Client: The target is the transcriptional regulator MraZ, from Eubacteriales.

Target sequence: MFGKYKHTLDPKGRLFVPAKLREELGSSFYIAKAPDACLTIYTEEEWQKVLAHCNELPASKARIMRVFFANICKCEPDKQGRFLLPEDYRNYAGITQEVVFLGQAGRAEIWSAERYDEEERKYLTPEAIANAMEELGF

Starting minibinder: SGEARLERIARFLGRLVAHNPAGRREFAKQMVRILRRHPGKREEKLRSVREVLSLSDEDFAAFMRMLERVEAEMAQ

Co-folded model of the target and the binder:
């Protein structure tokens, strides 16, 4: 699942699944709030891996997982390929109208177009990239 | 934490290399400079790029094509 796709939120808070991602995302998928103030989309397959991993965790971590699961949104696109992005998720990600979908193997991300542009500008200087590479040990 | 910060940096740099041609190009330029300073470590460094940025086979191939192009440009 690859690519970068610009889409627009409709007045009812719905987004089209990008046509090139539709087959891989399937009839349902899960949206979670990510640390970078964006949203992560899990396919049904990737979601089952998350559930399997969580079932192996000690009981002491069960409380944290209950909070995580309470904040997961299952989305089922309609016949036109639209899904509702709930207001809580839009507010978290700063989404008002324009969004960017970023595809990766087994997962996708949804960003406010404005926030993604800001993050890109922050990192697209030669100095920022060189510093990031140094911190990562290259 | 410091590990969480490094993971965030790696994820974002991985997104740039995977989805932004200008970012991929600048990363490649920096990598050419690194490879010139570390002769004989090319395969080690490139394996690190793939692993640290969590690149798919397709995205790594796209990076390698960009790297080769940038190497040729910077050799002139």
């Amino acid at each position: 699942m690859f690519g970068k796709y610009k889409h627009t939120l409709d007045p009812k808070g719905r987004l089209f699944v990008p046509a090139k991602l539709r087959e891989e995302l399937g009839s349902s998928f899960y949206i979670a709030k990510a640390p970078d103030a964006c949203l992560t989309i899990y396919t049904e397959e990737e979601w089952q891996k998350v559930l399997a991993h969580c079932n192996e965790l000690p009981a002491s971590k069960a409380r944290i997982m209950r909070v995580f699961f309470a904040n997961i949104c299952k989305c089922e696109p309609d016949k036109q390929g639209r899904f509702l992005l709930p207001e809580d998720y839009r507010n978290y990600a700063g989404i008002t109208q324009e969004v960017v979908f970023l595809g990766q193997a087994g997962r996708a991300e949804i960003w406010s177009a404005e926030r993604y542009d800001e993050e890109e500008r922050k990192y697209l200087t030669p100095e920022a990239i060189a510093n990031a590479m140094e911190e990562l040990g290259f | 934490s410091g590990e969480a910060r490094l993971e965030r940096i790696a994820r974002f740099l991985g997104r740039l290399v995977a989805h932004n041609p200008a970012g991929r190009r600048e990363f490649a330029k920096q990598m050419v400079r690194i490879l010139r300073r570390h002769p004989g470590k090319r395969e080690e460094k490139l394996r690190s790029v793939r692993e640290v940025l969590s690149l798919s086979d397709e995205d790594f191939a796209a990076f390698m094509r960009m790297l080769e192009r940038v190497e040729a440009e910077m050799a002139q």

Consultant: Every structure and outcome here is predicted, and none is measured.

Client: Up, down or flat: how does Q30M+M31L affect predicted binding?

Consultant: Flat, so neither mutation stays. In the binder's second helix, Met30 covers the target's Ala130 and Met133 as glutamine did. Leu31 loses methionine's contact with target Phe138 and only grazes Met133, apparently at little cost.

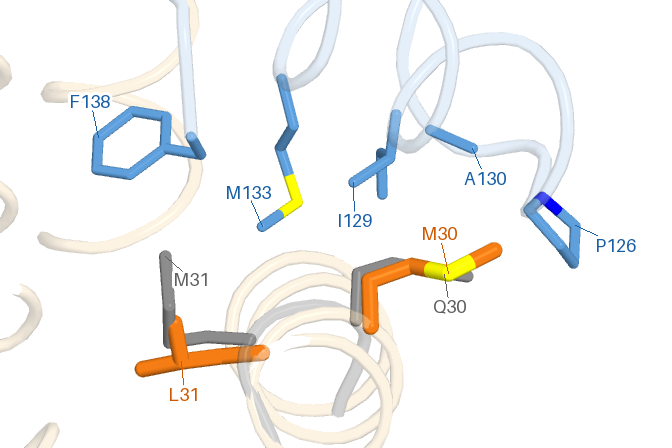
Q30M+M31L near target Met133 and Phe138, with old side chains gray, new ones orange and target residues blue. The close-ups each come from a single predicted structure, whose polar contacts are dashed; the discussion ignores those that don't recur across predictions.

Client: How does L6F+E26L fare against the best design so far?

Consultant: Better in the model, and both carry forward. Phe6, in the binder's first helix, keeps target Leu136 but leaves Glu135. Leu26 adds target Leu124 and Thr125 to glutamate's contacts with Pro126 and Ile129. Leucine plausibly suits this largely nonpolar patch, though either mutation could be responsible.

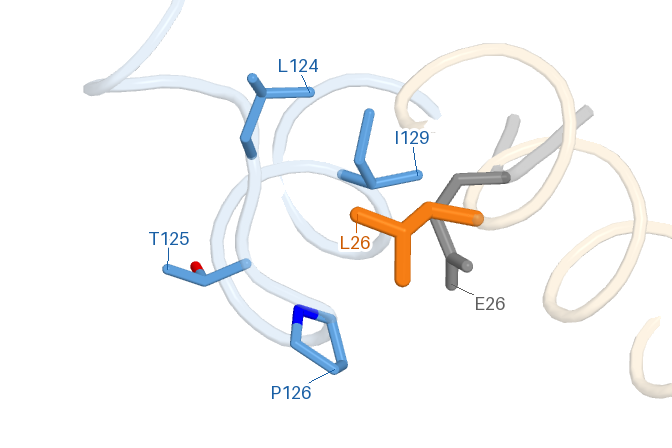
E26L beside target Leu124, Thr125, Pro126 and Ile129.

Client: What does R11M+L26V+K45P+L53V do to the complex's predicted strength?

Consultant: It weakens it. The binder's shorter Val26 no longer reaches target Leu124 and Thr125, Met11 gives up a salt bridge to target Glu109, and Pro45 loses a hydrogen bond to the target's Phe138 backbone. Val53 retains its backbone bond to target Gln104. Any of these losses could matter.

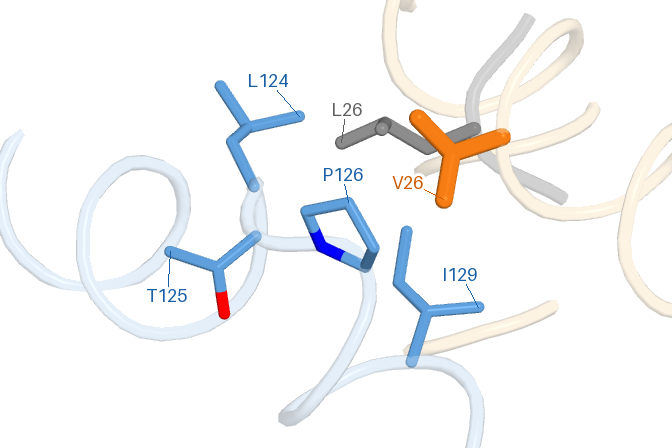
L26V beside target Leu124, Thr125, Pro126 and Ile129.

Client: Would F6A+I9M+L26P+K45E be a gain or a loss?

Consultant: A predicted loss. Binder Met9 adds target Tyr123, but little Ala6 hardly reaches Leu136, Pro26 lets go of Leu124 and Thr125, and Glu45 drops the bond to Phe138. Proline, lacking a backbone NH, may also disturb its helix.

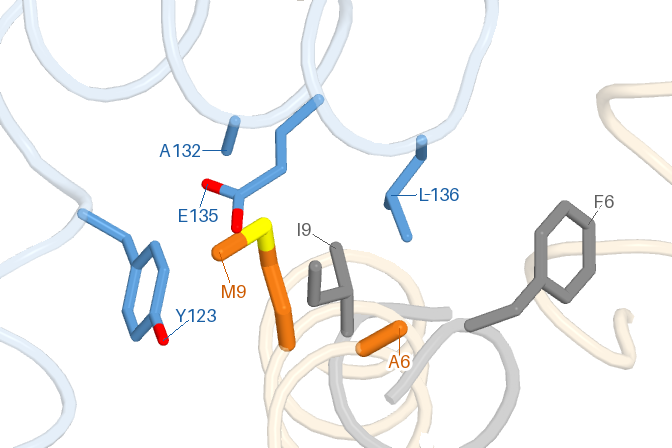
I9M and F6A with target Tyr123, Ala132, Glu135 and Leu136.

Client: R8Y+H19Q: keep or toss?

Consultant: Either, since predicted binding hardly moves; the best design so far stands. Binder Tyr8 stays against target Asp36 and adds a hydrogen bond to Glu119, while Gln19 keeps target Gly3 but loses Lys4. The changes may offset each other.

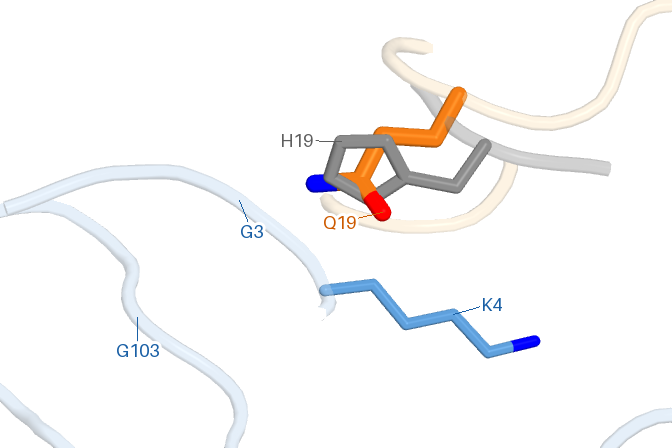
H19Q near target Gly3, Lys4 and Gly103.

Client: Does V52F+L55Y send predicted binding up, down or nowhere?

Consultant: Essentially nowhere, so neither is adopted. Phe52, in the binder's third helix, meets target Leu136 and Phe138 just as valine did, and loop position 55 makes no lasting contact before or after. Extra bulk seems to buy nothing here.

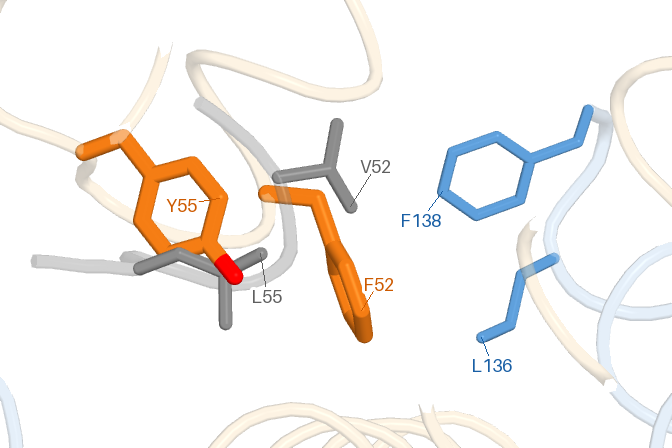
V52F+L55Y near target Leu136 and Phe138.

Client: How does the F12Y+L13R mutant compare?

Consultant: It fares worse in the prediction. Binder Phe12 lies against target Tyr116, Glu119, Glu120 and Tyr123; tyrosine abandons them for Trp111 and a hydrogen bond to Asp36. Arg13 loses leucine's contact with target Met133 and brings charge beside Tyr123 and Ala132. Both may be too polar for their sites.

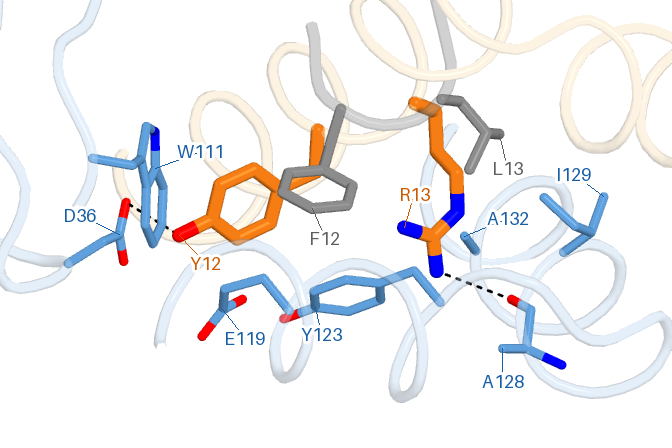
F12Y+L13R among target Asp36, Trp111, Tyr123 and Ala132.

Client: What does R11Q+N20I+F27Y+I34Y do to the complex?

Consultant: It is predicted to weaken it greatly, and the binder cannot be placed reliably. The mutations replace binder Arg11, which pairs with target Glu109; Asn20, which hydrogen-bonds to Glu120; and Phe27 and Ile34, which touch Phe138. With no trustworthy new contacts, the cause stays open.

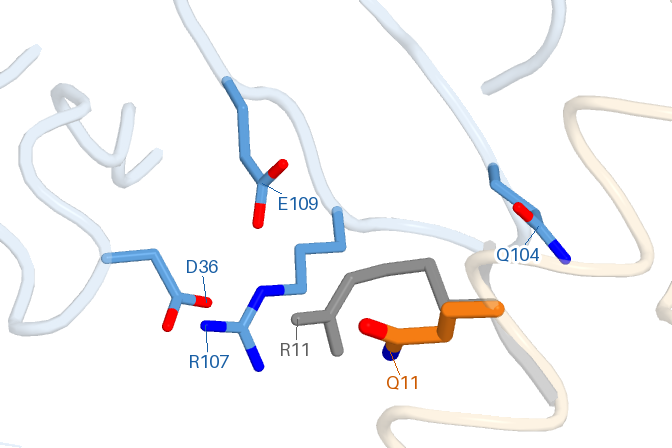
R11Q laid onto the earlier design's pose, near target Asp36, Gln104, Arg107 and Glu109.

Client: Is F12M a gain or a loss?

Consultant: A large predicted gain, and it carries forward. Binder Met12 touches the same target residues as phenylalanine: Tyr116, Glu119, Glu120 and Tyr123. Its flexible chain may fit them better than a rigid ring, and binder Arg11 no longer crowds the like-charged target Arg107. The contacts alone don't explain so big an effect.

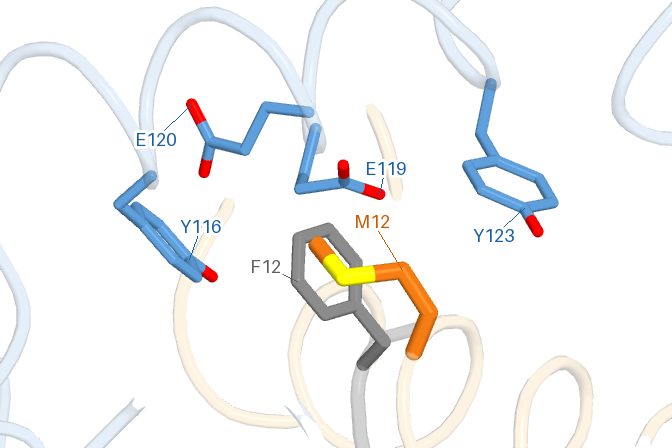
F12M against target Tyr116, Glu119, Glu120 and Tyr123.

Client: Should I keep or toss R11H?

Consultant: Toss it; predicted binding worsens sharply. Binder Arg11 now forms a salt bridge with target Asp36, whereas the shorter, mostly neutral histidine only brushes Gln104 and Arg107. Leaving that acid without a replacement partner may be the cost.

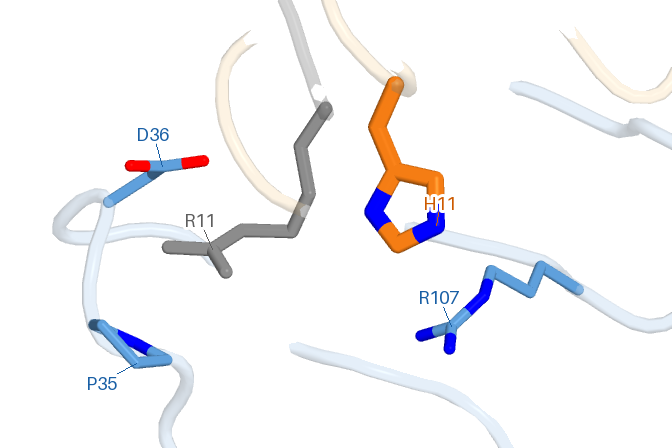
R11H near target Pro35, Asp36 and Arg107.

Client: Up, down or flat for H19Y+D59E?

Consultant: Down, the model says. Binder Tyr19 adds a hydrogen bond to the target's Gly3 backbone but loses histidine's contact with Leu102, and Glu59 merely skims target Phe2. Meanwhile binder Arg15 loses target Asp36 and Trp111, and Arg11 approaches Arg107 again. Those shifts may outweigh the new bond.

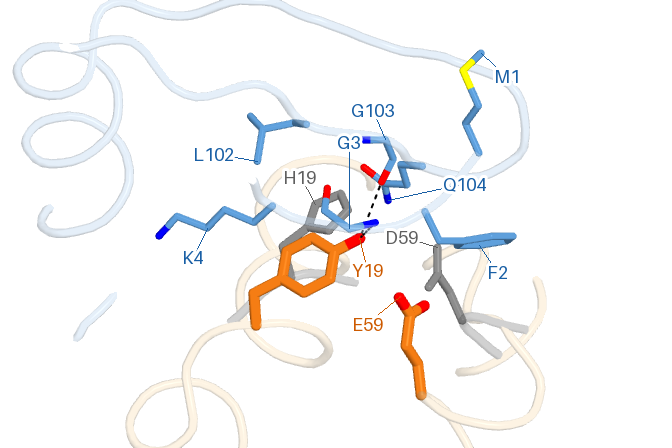
H19Y+D59E near target Phe2, Gly3, Lys4, Leu102 and Gly103.

Client: How does R11L+R15Y+H19Y+Q30H fare?

Consultant: Better by prediction, and all four carry forward. Binder Tyr15 trades arginine's salt bridges for a hydrogen bond to target Glu109, lying against Leu102, Gln104 and Tyr116. Tyr19 bonds to the target's Gly3 and Gly103 backbones, this time retaining Leu102. His30 keeps glutamine's contacts. Leu11 leaves target Asp36 for Gln104, but binder Arg8 takes over the salt bridges to Asp36 and Glu109, perhaps making the other arginines dispensable. No single mutation can be credited.

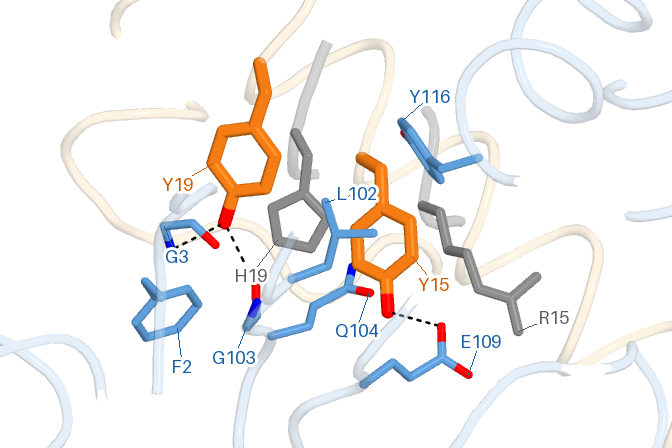
R15Y and H19Y with target Gly3, Leu102, Gly103, Gln104, Glu109 and Tyr116.

Client: What does A10N do to the predicted strength?

Consultant: Nothing notable, so alanine stays. Binder Asn10 touches target Leu136 as alanine did, suggesting room for a modest neutral side chain.

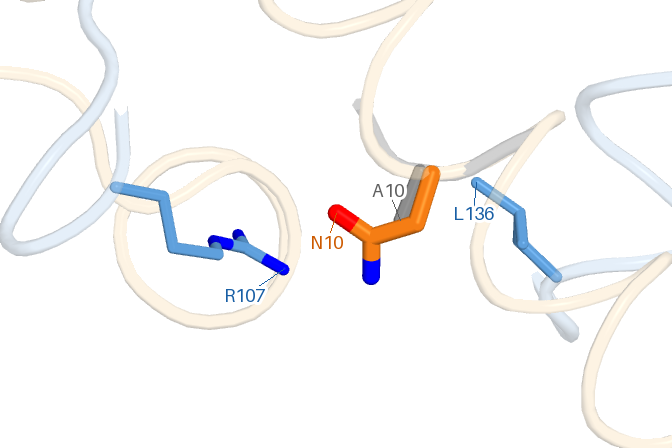
A10N near target Arg107 and Leu136.

Client: Would F27Y+L55H be a gain or a loss?

Consultant: A heavy predicted loss, with no dependable binding arrangement. Binder Phe27 rests on target Met133 and Phe138, while Leu55 only grazes Phe2. Both mutants containing Tyr27 lose their placement, hinting that a hydroxyl is unwelcome on that greasy surface, though neither isolates it.

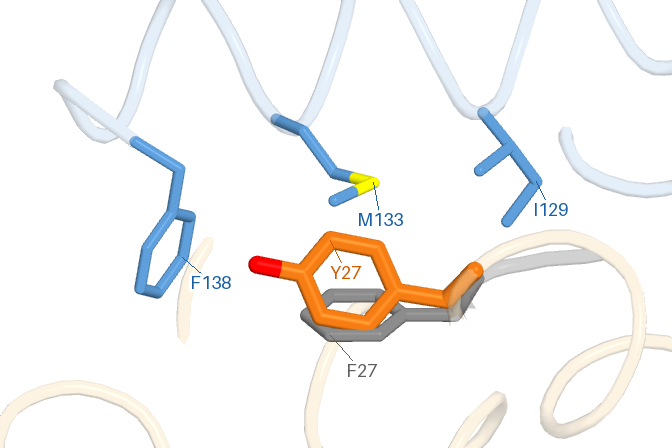
F27Y laid onto the earlier design's pose, near target Ile129, Met133 and Phe138.

Client: K45M+L53A: keep or toss?

Consultant: Toss; predicted binding falls steeply and the binder's position becomes uncertain. Binder Lys45 only skims target Gly137 and Phe138, and Leu53 bonds to Gln104 through its backbone, which alanine could also do. These contacts don't explain the drop.

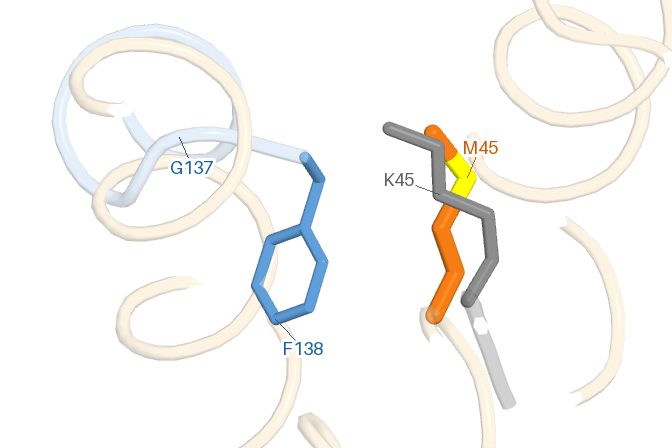
K45M laid onto the earlier design's pose, near target Gly137 and Phe138.

Client: Does L11M+S48T+V49R+L53H move predicted binding up or down, or leave it flat?

Consultant: Far down. Binder Met11 adds target Glu109 and Thr48 meets Phe138 more fully, but Arg49 puts a charge against that ring in place of valine, and His53 loses the bond to Gln104. Binder Tyr15 also loses its hydrogen bond to target Glu109. The added contacts apparently cannot compensate.

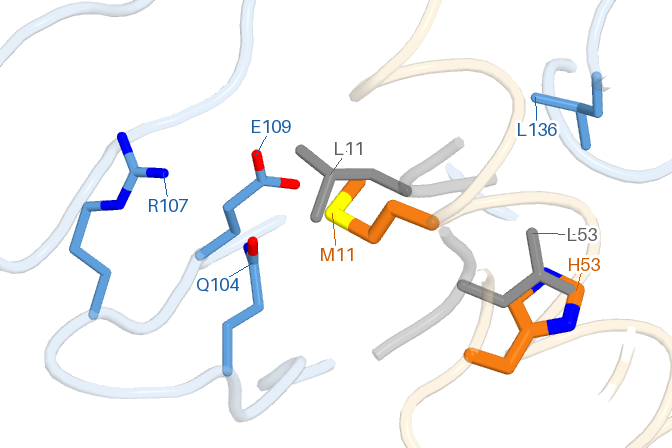
L11M and L53H near target Gln104, Arg107, Glu109 and Leu136.

Client: And how does A10D+F27E fare?

Consultant: Far worse in the model, which finds no credible placement. Acids replace binder residues that touch target Leu136, Met133 and Phe138. Burying charge against those nonpolar side chains is probably costly, though the blame cannot be divided.

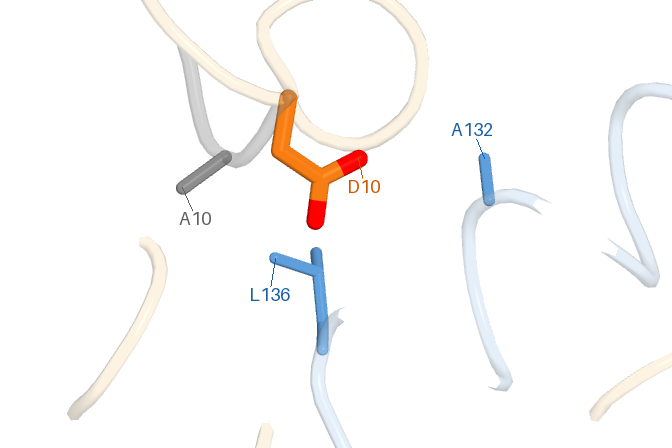
A10D laid onto the earlier design's pose, near target Ala132 and Leu136.

Client: Which design is best overall?

Consultant: The one carrying L6F+R11L+F12M+R15Y+H19Y+E26L+Q30H. It is predicted to bind far better than the start, with a confidently modelled interface.

Final sequence: SGEARFERIALMLGYLVAYNPAGRRLFAKHMVRILRRHPGKREEKLRSVREVLSLSDEDFAAFMRMLERVEAEMAQ

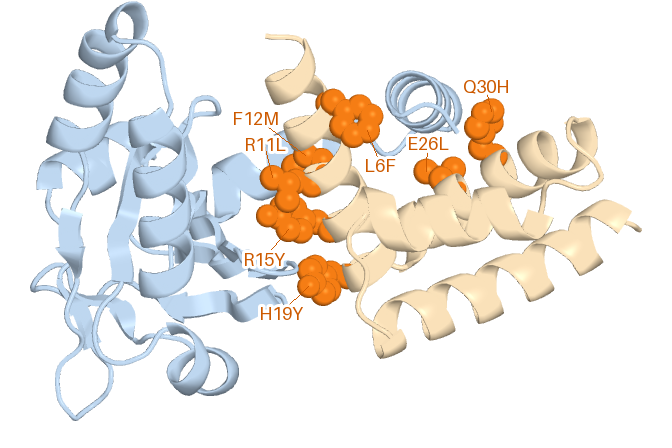
The final complex, with the target pale blue, the binder pale orange and side chains that differ from the start as orange spheres.

Client: What does this target want from a binder?

Consultant: The predictions favor nonpolar cover for the target's stretch from Tyr123 to Phe138, supplied by binder Phe6, Ile9, Leu13, Leu16, Leu26, Phe27, Met31, Ile34, Val49 and Val52. Leucine at binder position 26 reaches further along it than valine or proline. The clearest single preference is flexible methionine at binder position 12, against target Tyr116 and Tyr123.

Near the target's strands, they favor binder Tyr15 and Tyr19 together with Leu11, the rings offering both packing and hydrogen bonds. Target Asp36 and Glu109 seem to want an arginine partner, here binder Arg8.

They disfavor removing that charge pairing without a substitute, and placing charges or hydroxyls against the nonpolar stretch, particularly at binder positions 13, 27 and 49. Binder Lys45 and Leu53 are also best left alone, since every mutant altering them does worse. These last cautions, from position 13 onward, rest on combined mutations and are less certain.